# Shaping a minibinder against an SCP2 domain

Our target was an SCP2 domain-containing protein, possibly represented here by just one domain. The binding site was a largely helical surface with adjoining loops, where nonpolar side chains lay among lysines and arginines.

Target sequence: MNKRMVLGSDEYLSKFKEKINSDKEYAELASSVDDSYTLVLQSEPDKGIQETRVVGFEIKEGKMTDIWTGERETSFILSAPYRVWVDILLGKIGANRAFITRKLSIKGNMPRLLKTAKATDKLVTLLRELPTEFHGEYKSKSFG

We began with a 67-residue, three-helix minibinder: ELSLAEILKAYMEYAEEHPEDFGAEDLLEDEEEFEEFIEEEGGEDYEEVMYYYRRLRAILREYKENQ

Co-folded model of the target and the binder:
């Protein structure tokens, strides 16, 4: 039985999409969102994270309409070392705090980003409900 | 590339207009830690950054107190 899914794996992405699309509250919070996102999980070879992982997804009218690996042109690009994504998923730091302390880089239209902050917070809450396996030195922080 | 002052100004302006819809309260969790970070960070205008940060904090504190 698969108890945990590797962060960013095809199985993880499939369950992420399923989780988002089955949540009524997310649909309400994201009802006016029409944006796409690239998430860059930057490598940390000295910590056992050998390669940068790039995933992306699209939200329209409260639903995730597509999710993929690799680069595409998207409305927003969020970039950070793998460690920062681990900390966000564990609730050790919020995404906005990571942004203003330069741990997380966000490129895109700032007014639109601000309008979607509640939807983004709910999205992170839903991700924390997925049983998650981390790699490298972060494996012991895996959960679910 | 936006400066931290520009970023915080945008957050502050959004909170002034839509405090009930502000979903980024995590950015204010530790003012002392943030101030130390800004003091150490080269290339940022400390006074301007801290002005917007403190204004944002005050706006959100006042909103919560009136809930």
């Amino acid at each position: 039985m698969n108890k945990r899914m590797v962060l960013g794996s095809d199985e993880y992405l499939s369950k992420f999409k399923e989780k988002i699309n089955s949540d009524k509250e997310y649909a309400e919070l994201a009802s006016s969102v029409d944006d796409s996102y690239t998430l860059v999980l930057q490598s940390e070879p000295d910590k056992g994270i050998q390669e940068t992982r790039v995933v992306g997804f699209e939200i329209k009218e409260g639903k995730m309409t597509d999710i993929w690996t690799g680069e595409r042109e998207t409305s927003f690009i969020l970039s950070a070392p793998y460690r920062v994504w681990v900390d966000i998923l564990l609730g050790k730091i919020g995404a906005n705090r990571a942004f203003i302390t330069r741990k997380l880089s966000i490129k895109g239209n700032m007014p639109r980003l601000l309008k979607t902050a509640k939807a983004t917070d709910k999205l992170v809450t839903l991700l924390r409900e997925l049983p998650t396996e981390f790699h490298g030195e972060y494996k012991s922080k895996s959960f679910g | 590339e936006l400066s931290l002052a520009e970023i915080l100004k945008a957050y502050m302006e959004y909170a002034e207009e839509h405090p009930e819809d502000f979903g980024a309260e995590d950015l204010l969790e530790d003012e002392e830690e943030f101030e130390e970070f800004i003091e150490e960070e080269g290339g940022e205008d400390y006074e301007e950054v801290m002005y917007y940060y403190r204004r944002l904090r005050a706006i959100l504190r006042e909103y919560k107190e009136n809930q």

Every structure and outcome here came from computer prediction, with no laboratory measurement behind it. Each variant was built on the best design so far, the incumbent, and compared with it. Mutations always refer to the binder.

## 1. D21K

Binder loop residue D21 just grazed the target's K115 and K118. Making it lysine was computed to be strongly unfavorable. K21 only brushed K118, and placing a positive charge near two lysines probably cost more than such faint contact suggested.

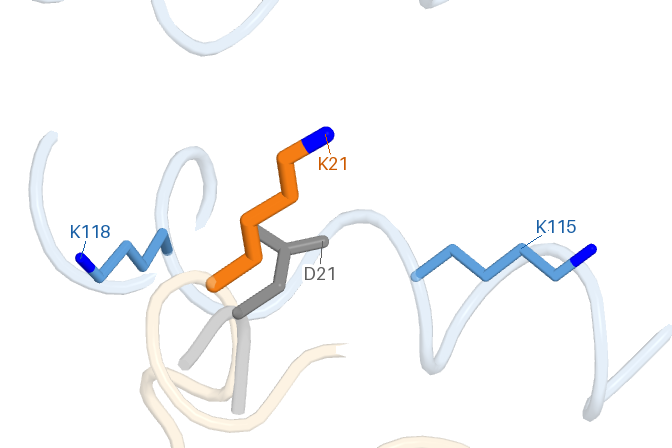
D21K beside target K115 and K118, with the old side chain gray, the new one orange and target residues blue. In every panel, a dashed line is a polar contact in that particular model; a bond that most other predictions lack is treated as absent in the text.

## 2. L2Y

Near the binder's N-terminus, L2 rested on target M110 and hydrogen-bonded through its backbone to R102. Tyrosine here was computed to be unfavorable. It kept both contacts and added a hydrogen bond to M110's backbone, but binder L4 and F37 lost touch with R102. Perhaps the bulky ring shifted the fit.

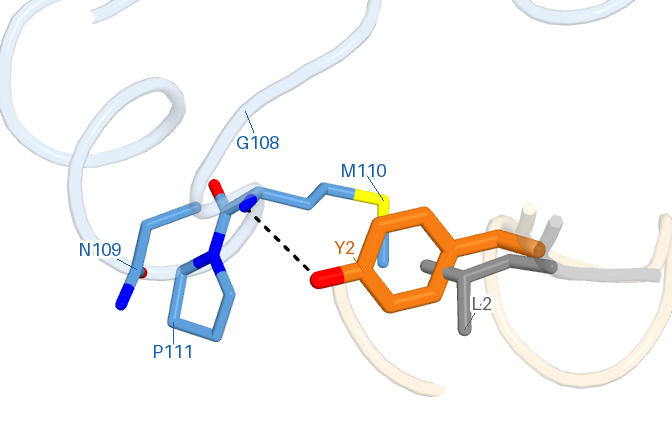
L2Y with target G108, N109, M110 and P111.

## 3. L4I, D30E, F34T and F37D

In the binder's first helix, L4 touched target I100 and R102. In the second, D30 made a backbone hydrogen bond to R97, F34 covered I100 and T101, and F37 met T101 and R102.

Together, the four mutations were computed to be favorable, giving a new incumbent. I4 lay against T101 and R102, and T34 against R97. E30 reached I93, hydrogen-bonded to G94's backbone and formed a salt bridge with R97, while D37 bridged R97 and K103. Acids plausibly suited this basic patch, though no single mutation could claim the gain.

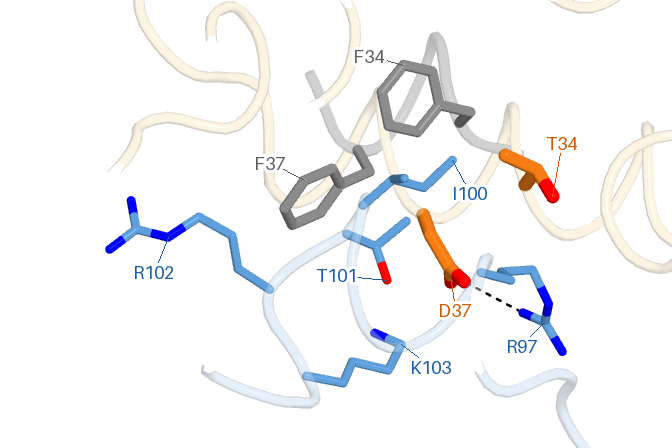
F37D and F34T with target R97, I100, T101, R102 and K103.

## 4. Y11E

Y11, in the first helix, hydrogen-bonded to target N96 and nestled against N96, F99, I100 and L114. Glutamate was computed to be strongly unfavorable, and the complex could no longer be placed reliably. Most likely, a charged side chain could not replace a ring in such nonpolar surroundings.

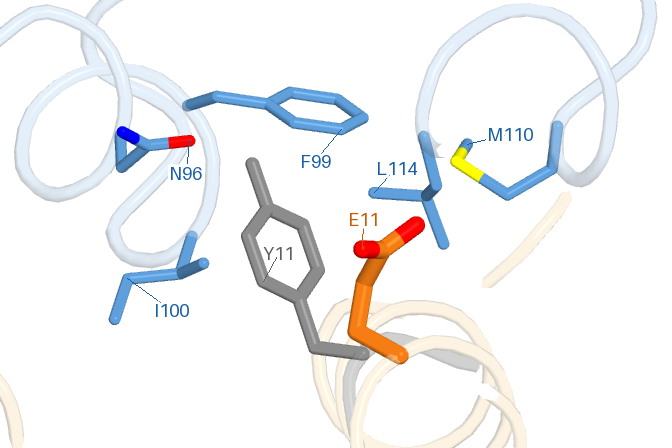
Y11E, laid onto the earlier design's pose, with target N96, F99, I100, M110 and L114.

## 5. F22L

Binder loop residue F22 leaned on target L114. The change to leucine was computed to be favorable and was carried forward. L22 still met L114, while neighboring D21 gained a backbone-to-backbone hydrogen bond with target K118. The smaller side chain may have let the loop settle.

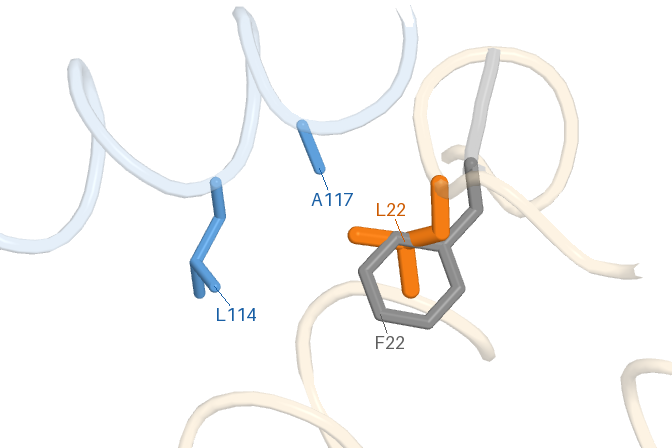
F22L with target L114 and A117.

## 6. I4L, E30D, T34M and D37F

In the incumbent, I4 touched target I100 and R102, E30 lay against R97, and T34 skimmed R97, I100 and T101. D37 met T101 and paired with K103.

This combination was computed to be strongly unfavorable. M34 covered I100 and T101, and D30 paired with R97, but L4 let go of R102 and F37 offered K103 no charge. That lost salt bridge was a reasonable suspect, although the mutations were not separated.

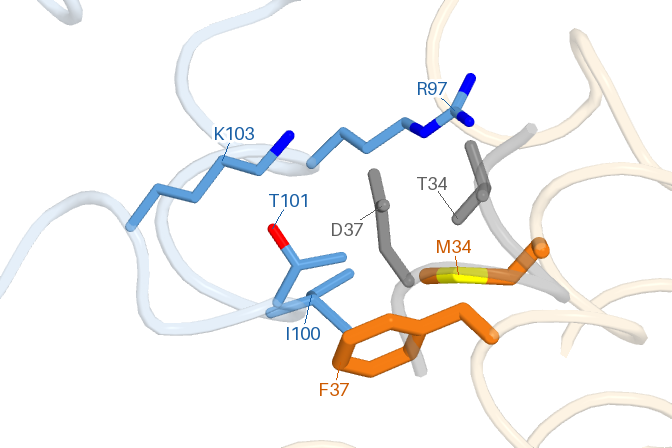
T34M and D37F with target R97, I100, T101 and K103.

## 7. D37E

This mutation added one methylene to D37, which touched target T101 and formed a salt bridge with K103. The computed effect was strongly unfavorable. E37 kept both interactions, so the contacts did not explain the drop. Possibly the site needed aspartate's shorter reach.

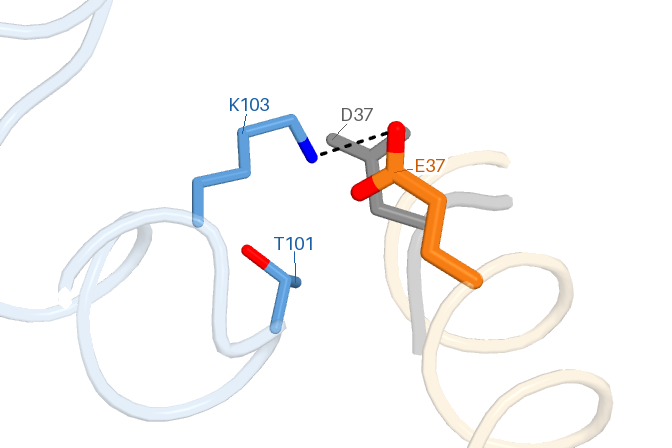
D37E with target T101 and K103.

## 8. D26K

In the second helix, D26 touched target G94 and held R97 through a salt bridge and a backbone hydrogen bond. It also pressed against the target's acidic D121.

Reversing its charge was computed to be favorable, and this variant became the incumbent. K26 hardly reached G94 or D121, while binder E30 regained its R97 salt bridge and G94 hydrogen bond. The benefit may have come from relieving repulsion with D121 while E30 took over at R97.

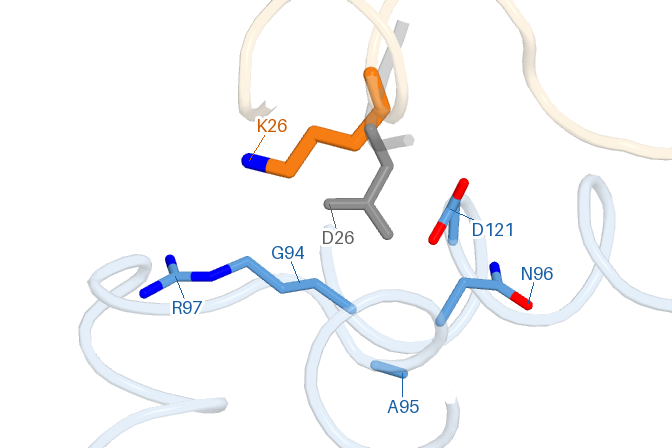
D26K with target G94, A95, N96, R97 and D121.

## 9. Y14F

Y14, in the first helix, lay across target L114 and K115. Removing its hydroxyl was computed to be unfavorable. F14 retained both partners, leaving no clear local explanation, although binder D21 lost its backbone hydrogen bond to K118.

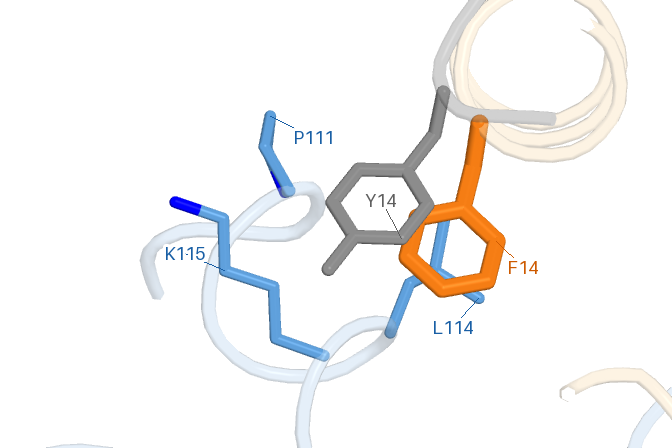
Y14F with target P111, L114 and K115.

## 10. I7F, L8V, L27N and E30D

Binder I7 contacted target F99 and I100, L8 touched I100, and L27 grazed N96 and I100. E30 engaged R97 and the G94 backbone.

As a set, these mutations were computed to be strongly unfavorable. V8 kept I100 and N27 hydrogen-bonded to N96, but F7 traded I100 for M110, binder Y11 lost F99, and D30 lacked the R97 salt bridge. Disturbed packing, weaker charge pairing or both could have been responsible.

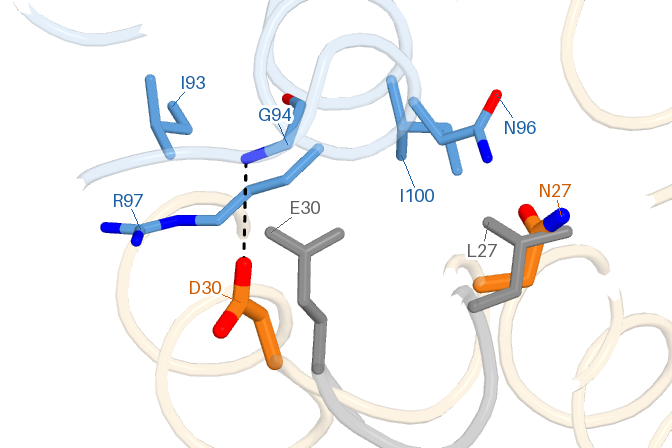
E30D and L27N with target I93, G94, N96, R97 and I100.

## 11. D37K

D37 now formed salt bridges with both target R97 and K103, besides touching T101. A lysine in its place was computed to be strongly unfavorable. K37 kept T101, lost both bridges and put positive charge beside K103. Since glutamate had also fared badly, both charge and length seemed to matter.

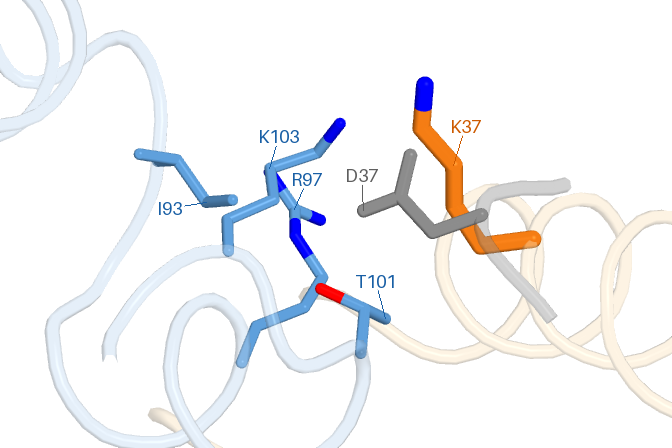
D37K with target I93, R97, T101 and K103.

## 12. L2M

By this stage, L2 contributed only its backbone hydrogen bond to target R102. Methionine was computed to be about neutral, so the incumbent stayed. M2 kept that bond and reached M110, but the extra packing apparently added little.

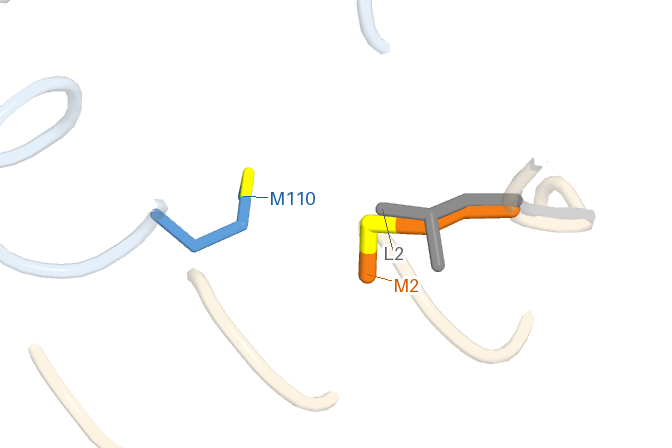
L2M with target M110.

## 13. E33D

E33, in the second helix, rested against target R97. Shortening it made essentially no computed difference, and we kept glutamate. D33 also touched R97, suggesting that length mattered less here than at binder position 37.

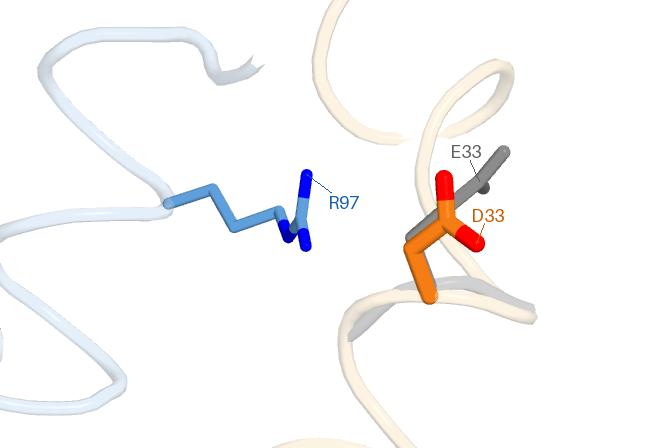
E33D with target R97.

## 14. E1A, Y11I, E33S and D37E

Binder E1 paired with target R102, and Y11 sat among N96, F99, I100 and L114. E33 touched R97, while D37 bridged R97 and K103.

The four mutations together were computed to be strongly unfavorable, and no trustworthy binding arrangement emerged. D37E had already been damaging alone, and losing the Y11 ring may have compounded it, but the individual shares remained unknown.

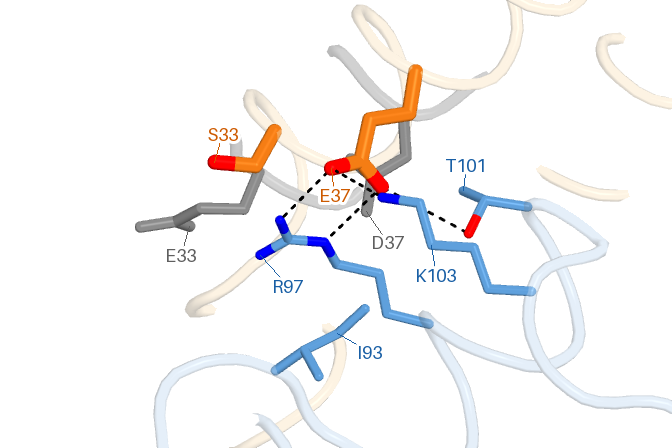
D37E and E33S with target I93, R97, T101 and K103.

## 15. I4A

I4 sat against target T101 and R102. Trimming it to alanine was computed to be unfavorable. A4 kept only R102, and binder I7 lost I100. New contacts from the N-terminus to target S105 and I106 seemingly could not make up for the missing bulk.

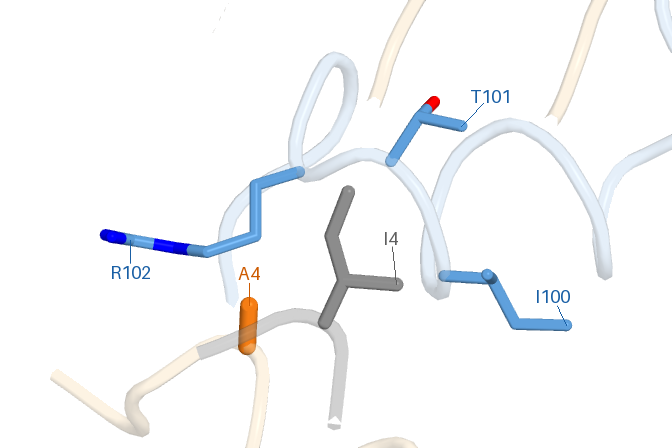
I4A with target I100, T101 and R102.

## 16. D21A

D21 now touched target K115 and shared a backbone hydrogen bond with K118. Alanine was computed to be unfavorable. A21 touched K118 but gave up both earlier interactions, and binder L22 lost L114. Together with D21K, this suggested that an acid helped seat the loop near these lysines.

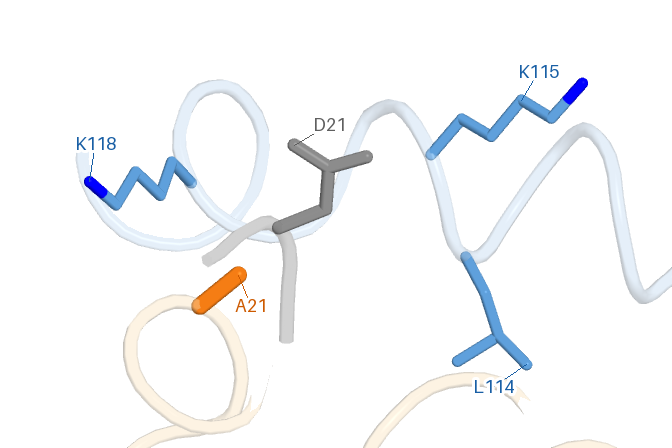
D21A with target L114, K115 and K118.

## What this target wants

The best design was variant 8, carrying L4I, F22L, D26K, D30E, F34T and F37D. Its interface was confidently modelled and was computed to be far more favorable than the starting one.

Final sequence: ELSIAEILKAYMEYAEEHPEDLGAEKLLEEEEETEEDIEEEGGEDYEEVMYYYRRLRAILREYKENQ

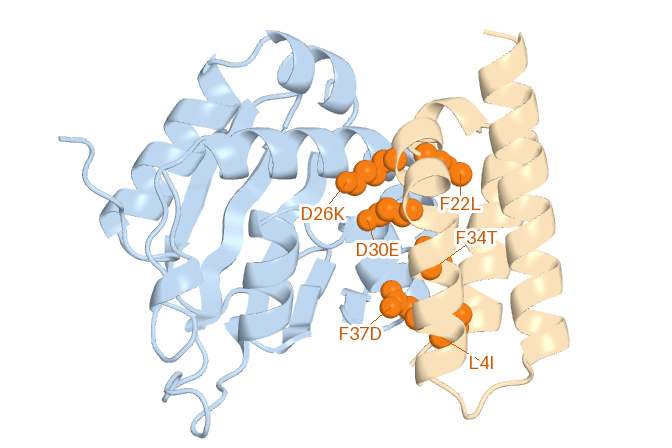
The final complex, with the target pale blue, the binder pale orange and side chains that differ from the start as orange spheres.

The predictions favored a nonpolar face on the binder's first helix. Y11 was central, meeting target F99, I100 and L114 and hydrogen-bonding to N96. I7 and L8 covered I100, though neither was tested alone. Isoleucine beat alanine at position 4, tyrosine beat phenylalanine at 14, and leucine beat phenylalanine at 22 in the following loop.

Around that face, the predictions favored carefully placed acids: aspartate specifically at 37, facing target R97 and K103, and aspartate at 21, near K115 and K118. E30 also paired with R97, although its contribution was never isolated. Position 33 accepted either acid, and position 2 either leucine or methionine.

The predictions argued against lysine at binder positions 21 and 37, glutamate at 11 and 37, and tyrosine at 2. At position 26, beside target D121, they preferred lysine to aspartate, so even on this largely basic surface each charge had to suit its immediate neighbors.